Student: The target is a DUF4222 domain-containing protein from Enterobacteriaceae: MFSLVQRGQLYADDNGWPVIIYDCDARRVVCRRENGRLRPVSIGEFNGRFERLEHDEYRQIKAEMAQEENIKNLRALRGRSG

The starting binder is a nanobody, numbered sequentially along its chain: EVQLVESGGGVVQPGRSLRLSCAASGFTLSLRVMHWVRQAPGKGLEWIGNIKLGGTTDYNPSLKSLVTISRDDSTNTLYLQMNSLRAEDTAIYYCARHAYTDSPSNGFDNFDYWGKGTLVTVSS

Tutor: All the structures and effects on binding here come from a prediction model, not from laboratory measurement.

Student: In which direction do the binder mutations Lys52 to Ser and Asp102 to Tyr together push binding?

Tutor: Upward, in the prediction, so this mutant becomes the current lead. In CDR2, position 52 only grazes the target with either side chain. In CDR3, Asp102 gives up a salt bridge to target Arg33, and the tyrosine rests against target Trp17. Nearby, binder Asn50 gains a hydrogen bond to target Arg49, while binder His98 loses one to target Asn15. This mutant alone cannot tell us which mutation helps.

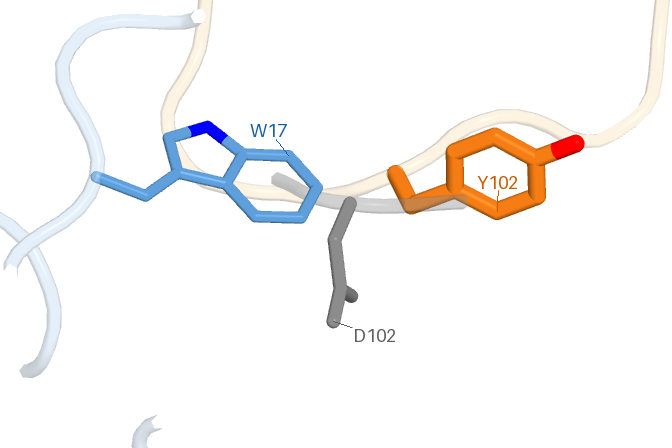
Asp102 to Tyr beside target Trp17, with the old binder laid onto the new pose, the old side chain gray, the new one orange and the target residue blue. Each close-up shows one of several predicted models, with close polar atoms joined by dashes; the text goes by what most predictions agree on, which may be fewer bonds.

Student: How would you characterise the impact of Gly54 to Thr on the bound state?

Tutor: It is predicted to be destabilised. Gly54, in CDR2, lies at the edge of target Glu51, and with threonine the binder cannot be placed reliably. A side chain that branches so near the backbone may fit poorly there.

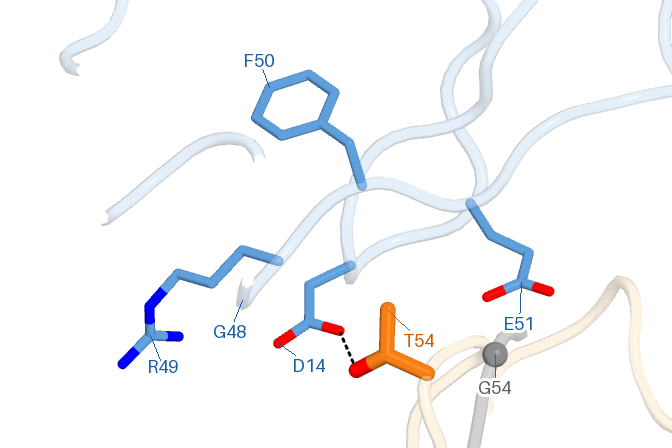
Gly54 to Thr, with target Asp14, Arg49, Phe50 and Glu51.

Student: Does the mutant with Arg32 to Asn and His98 to Gln show enhanced affinity over the current lead?

Tutor: No, its predicted affinity is greatly diminished. In the lead, Arg32 of CDR1 forms salt bridges with Glu64 and Glu68 on a target helix, and His98 of CDR3 lies against target Asn15. The mutant has no dependable pose. Losing a positive charge beside two glutamates is a plausible cause, but either mutation could be responsible.

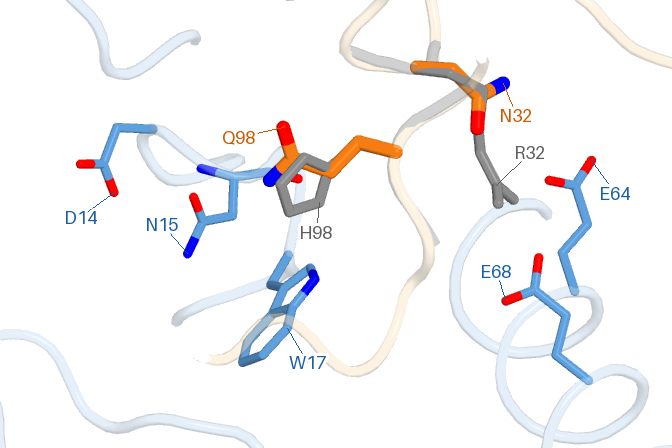
Arg32 to Asn and His98 to Gln, laid onto the earlier pose, with target Asn15, Glu64 and Glu68.

Student: How does Asp58 to Phe fare against the target, compared with the current lead?

Tutor: It fares worse in the model. Asp58, in CDR2, hardly reaches target Arg49, whereas the ring sits against it. Binder Ser52 and Thr56 also gain hydrogen bonds to target Glu51, but those to target Gly48, Arg49 and Gln60 disappear. The rearrangement seems to cost more than it returns.

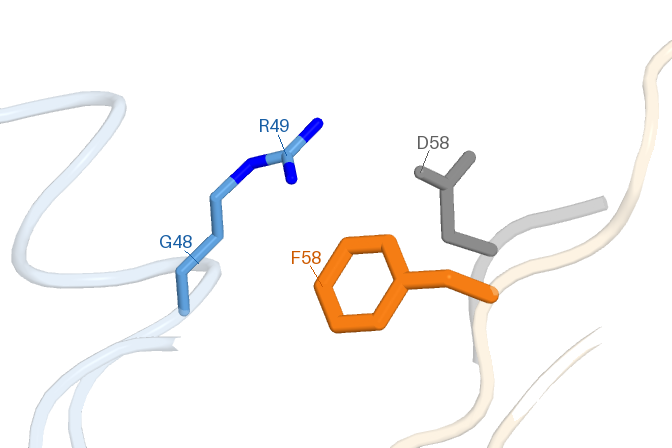
Asp58 to Phe, with target Gly48 and Arg49.

Student: Tyr100 to Lys: keep or toss, binding-wise?

Tutor: Toss; predicted binding worsens sharply. Tyr100, in CDR3, nestles among target Trp17, Ile61, Glu64, Met65 and Glu68. With lysine, no convincing complex emerges. Despite the nearby glutamates, this patch is substantially hydrophobic and probably suits a broad ring much better than a charged chain.

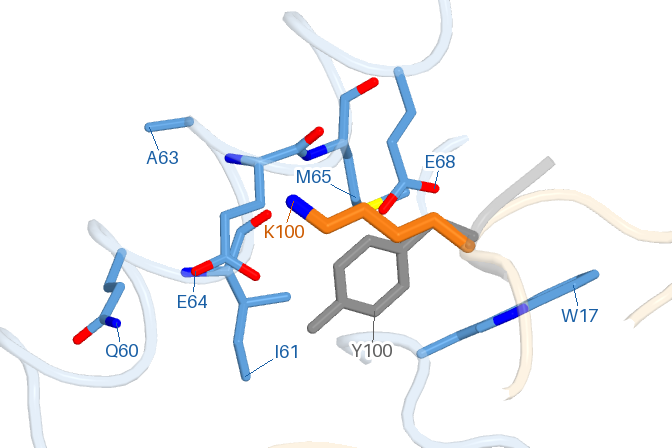
Tyr100 to Lys, laid onto the earlier pose, with target Trp17, Ile61, Glu64, Met65 and Glu68.

Student: Which way does Val33 to Asp move binding?

Tutor: Steeply downward, the model predicts. Val33, in CDR1, leans on target Asn15, and the mutant's placement is uncertain. A carboxylate here may lose its surrounding water without finding a partner, and target Asp13 and Asp14 could repel it.

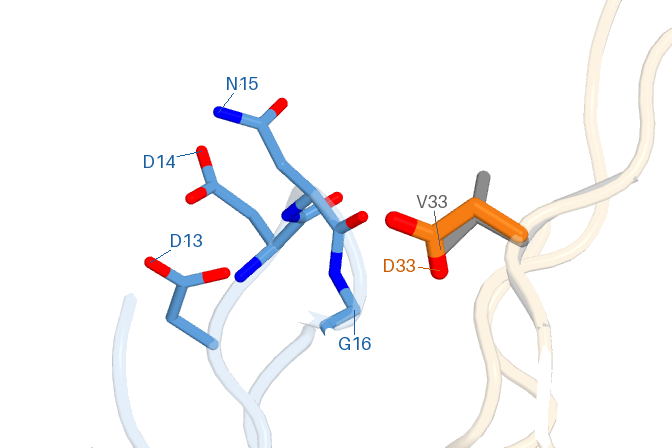
Val33 to Asp, laid onto the earlier pose, with target Asp13, Asp14, Asn15 and Gly16.

Student: What does Tyr102 to Asp do to the bound state?

Tutor: The modelled bound state is stabilised, and this becomes the current lead. Where tyrosine lay against target Trp17, the restored aspartate forms salt bridges with target Arg33 and Arg37. The pose shifts too: binder Thr28 hydrogen-bonds to target Glu64 and binder Leu31 meets target Ile61, while binder Arg32 loses both salt bridges and binder Val33 eases away from target Asn15.

Only Lys52 to Ser now separates the lead from the start, so that mutation earns credit on its own, though its contacts offer no clear reason.

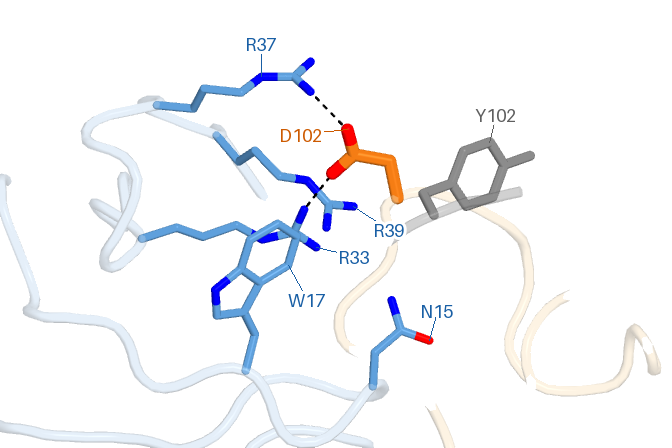
Tyr102 to Asp, with the old binder laid onto the new pose, near target Trp17, Arg33 and Arg37.

Student: Does Gly54 to Arg enhance affinity over the current lead?

Tutor: Yes, computed affinity is enhanced, and the mutation is carried forward. Arginine retains glycine's backbone hydrogen bond to target Glu51. It also lies along that residue, hydrogen-bonds to the backbone of target Arg52 and forms a salt bridge with target Glu57. Binder Leu53 gains a backbone bond to Glu51 as well. Unlike threonine, a long, positive side chain can apparently reach out to this acidic surface.

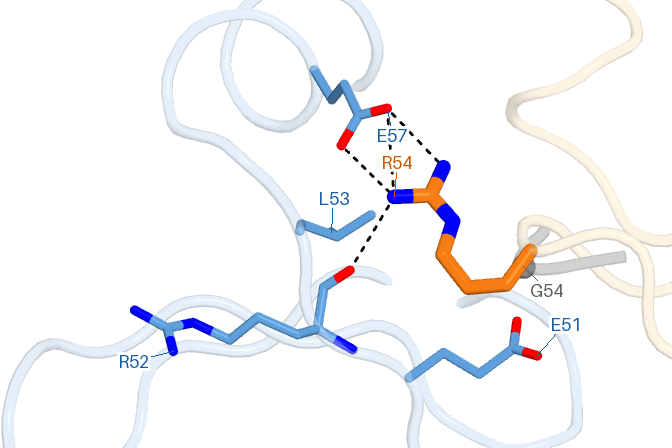
Gly54 to Arg, with target Glu51, Arg52, Leu53 and Glu57.

Student: How does Arg54 to Lys with Thr56 to Arg fare?

Tutor: About equally, by prediction, so the lead stands. Lysine makes the same contacts as arginine, including the salt bridge to target Glu57, suggesting that length and charge are what count. At neighbouring position 56, threonine skims target Glu51, and arginine adds only faint contact with target Gly48 and Arg49.

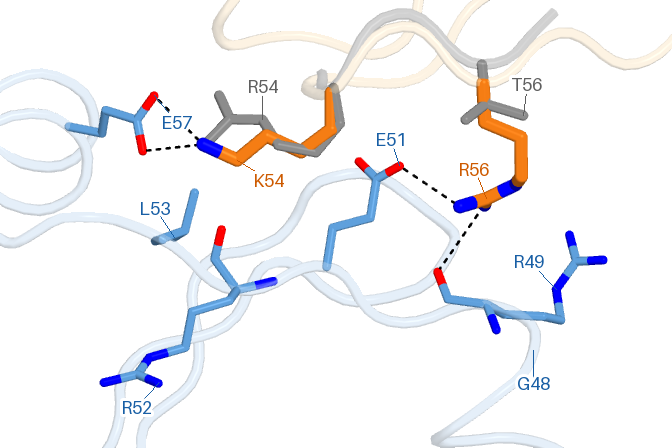
Arg54 to Lys and Thr56 to Arg, with target Gly48, Arg49, Glu51, Arg52 and Glu57.

Student: Would you keep or toss Asp102 to Gln?

Tutor: Toss; binding is expected to be far weaker. Glutamine still touches target Trp17, but the salt bridges to target Arg33 and Arg37 vanish, and the contacts gained elsewhere do not compensate. With tyrosine also trailing aspartate, this arginine pair appears to call for a negative charge.

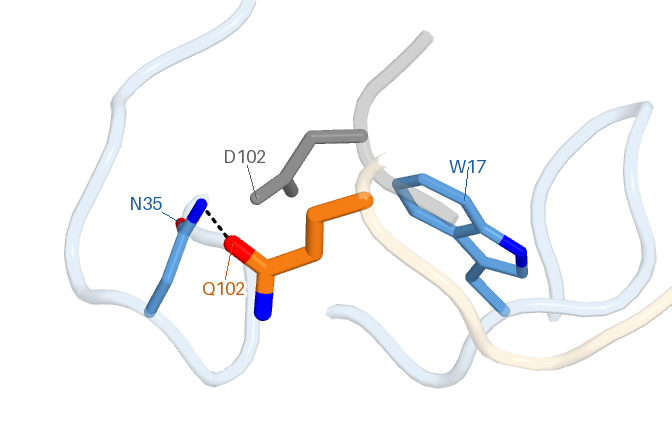
Asp102 to Gln, with the old binder laid onto the new pose, near target Trp17 and Asn35.

Student: In which direction does His98 to Leu push binding?

Tutor: Nowhere much; predicted binding stays put, and so does the lead. Histidine both rests against target Asn15 and hydrogen-bonds to it, while leucine keeps only the packing. That bond may add little, perhaps because water can serve as a partner just as well.

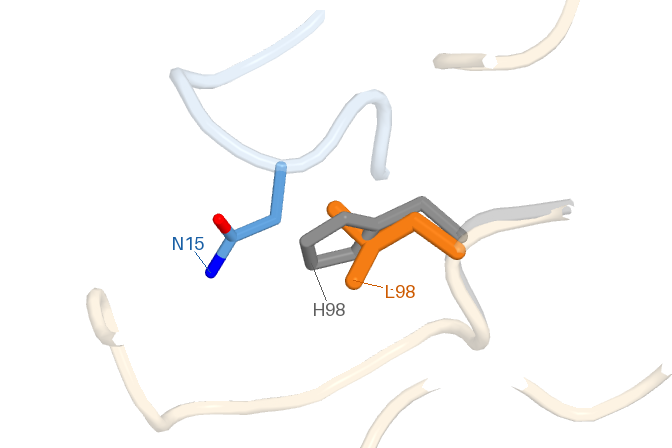
His98 to Leu, with target Asn15.

Student: How do Gly26 to Asp and Ser105 to Val together affect the bound state?

Tutor: It is essentially unaltered in the model, and neither is kept. Position 26, in CDR1, only brushes target Glu68 before and after, so the new charge probably feels little repulsion. Position 105, in CDR3, makes no lasting target contact either way.

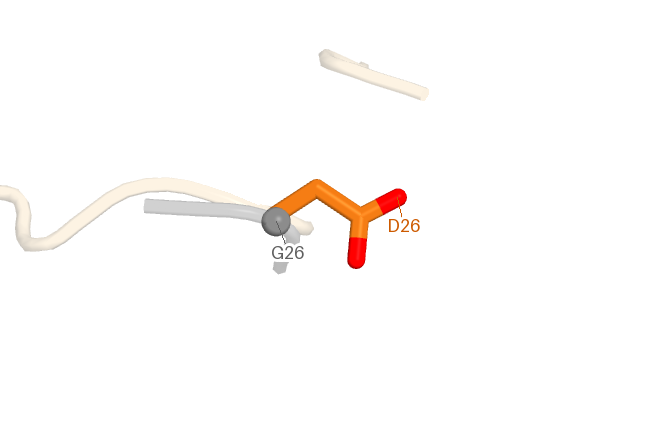
Gly26 to Asp, with no target residue close enough to be drawn.

Student: Does the Val33 to Gly mutant have higher affinity than the current lead?

Tutor: No, its predicted affinity is lower. Valine now makes only glancing contact with target Asp14, Asn15 and Gly16. Glycine gains a backbone hydrogen bond with Asn15, but binder Ser52 and Leu53 lose their bonds to target Glu51. Since aspartate also does poorly, a small hydrophobic side chain may help hold the neighbouring loops in position.

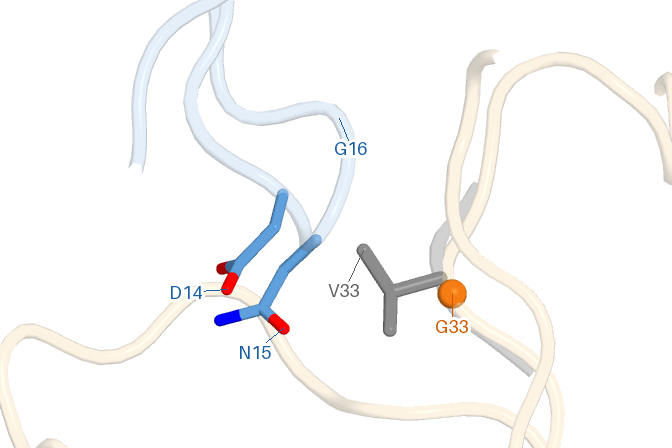
Val33 to Gly, with target Asp14, Asn15 and Gly16.

Student: How does Tyr100 to Val compare with the current lead?

Tutor: It is predicted to fare worse. Valine preserves contact with target Trp17, Pro18 and Met65 but loses Gly16. The penalty is milder than lysine's on the earlier lead, which suggests that hydrophobic character does part of the job and the ring's size adds to it.

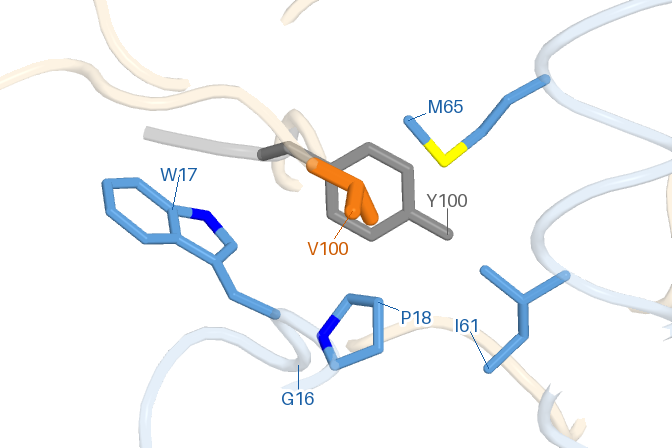
Tyr100 to Val, with target Gly16, Trp17, Pro18, Ile61 and Met65.

Student: Leu53 to Tyr: keep or toss?

Tutor: Toss; modelled binding is much worse. Leu53, in CDR2, bonds through its backbone to target Glu51, and the mutant yields no trustworthy pose. Tyrosine has the same backbone, so the likelier trouble is a bulky ring crowding the interface and displacing the loop.

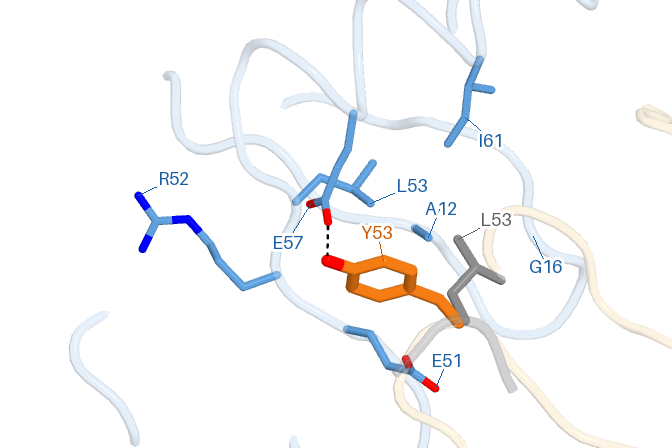
Leu53 to Tyr, with target Ala12, Glu51, Leu53, Glu57 and Ile61.

Student: Where does Arg97 to Asn send binding?

Tutor: Far downward, according to the prediction. Arg97, at the base of CDR3, forms a salt bridge with target Glu68, while the shorter, neutral asparagine has no stable contact with the target. Binder Asp112 also lies near Glu68, so the arginine may both attract the target and offset repulsion between those acids.

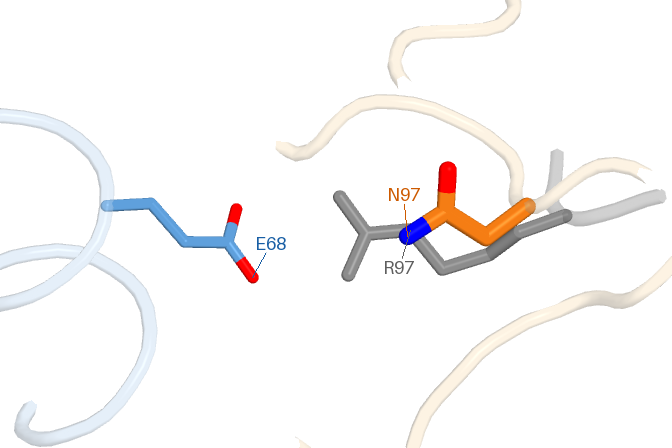
Arg97 to Asn, with target Glu68.

Student: What is the impact of Ser103 to Arg on the bound state?

Tutor: Its computed stability is about the same, so serine stays. Neither residue engages the target consistently from this CDR3 position, and a charge without a partner seems to offer little.

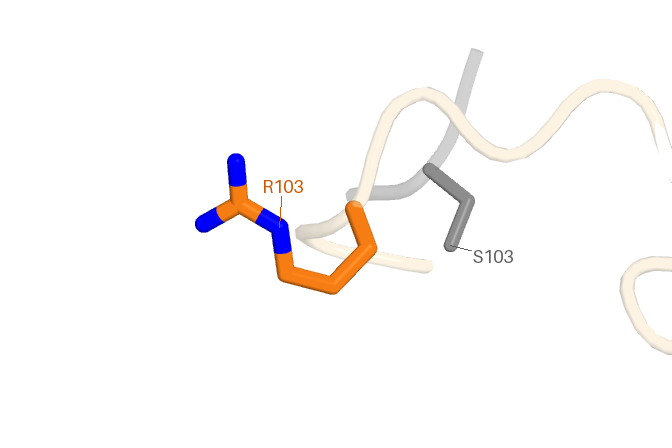
Ser103 to Arg, with no target residue near enough to be shown.

Student: Does Ser52 to Arg show enhanced affinity over the current lead?

Tutor: No, predicted affinity is comparable, and the lead is unchanged. Serine hydrogen-bonds to target Glu51. Arginine forms a salt bridge there and bonds to the backbones of target Asp13, Asp14 and Arg49, but it also approaches the positive charge of Arg49. Repulsion and the cost of immobilising a long side chain may cancel the gains.

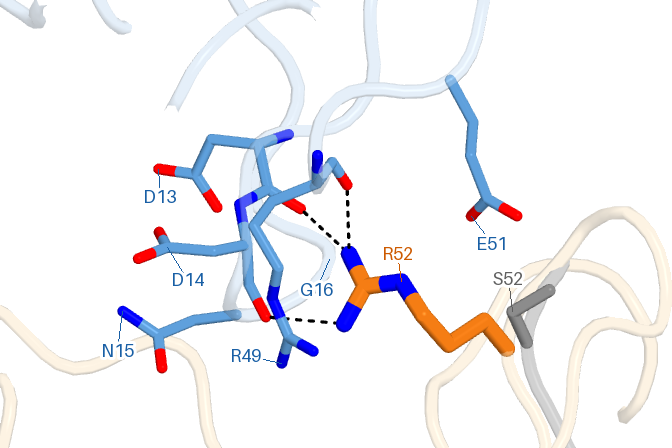
Ser52 to Arg, with target Asp13, Asp14, Arg49 and Glu51.

Student: Which design comes out best overall?

Tutor: The one carrying Lys52 to Ser and Gly54 to Arg, with Asp102 restored. It is predicted to bind far better than the start, and its interface is modelled with confidence: EVQLVESGGGVVQPGRSLRLSCAASGFTLSLRVMHWVRQAPGKGLEWIGNISLRGTTDYNPSLKSLVTISRDDSTNTLYLQMNSLRAEDTAIYYCARHAYTDSPSNGFDNFDYWGKGTLVTVSS

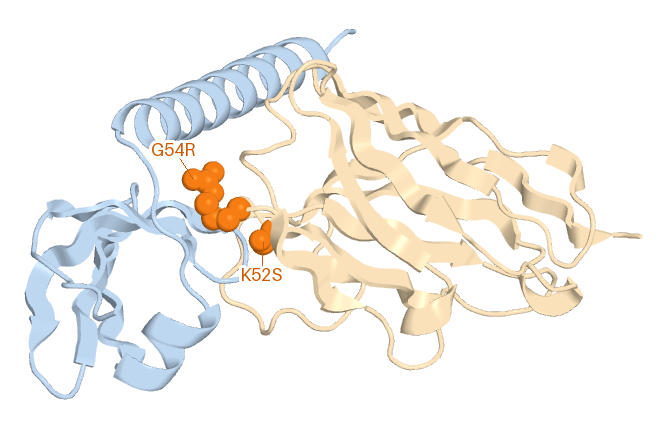
The whole final complex, with the target pale blue, the binder pale orange and the changed side chains, Ser52 and Arg54, as orange spheres.

Student: So what does this target want from a binder?

Tutor: The predictions favor well-placed charges around a hydrophobic contact. In CDR3, that means Arg97 facing target Glu68, Asp102 facing target Arg33 and Arg37, and a large ring at 100 against target Trp17, Pro18 and Met65. In CDR2, they favor serine at 52, although arginine does about as well, leucine at 53, and a long, positive side chain at 54 that runs past target Glu51 to Glu57. In CDR1, Val33 is worth retaining, and Thr28 and Leu31 contact the target helix, though no mutant tests them.

They disfavor neutralising binder positions 97 or 102, a small or charged residue at 100, tyrosine at 53, threonine at 54, phenylalanine at 58, and aspartate or glycine at 33. Changes away from the interface make little difference, and extra contacts alone are no guarantee of better predicted binding.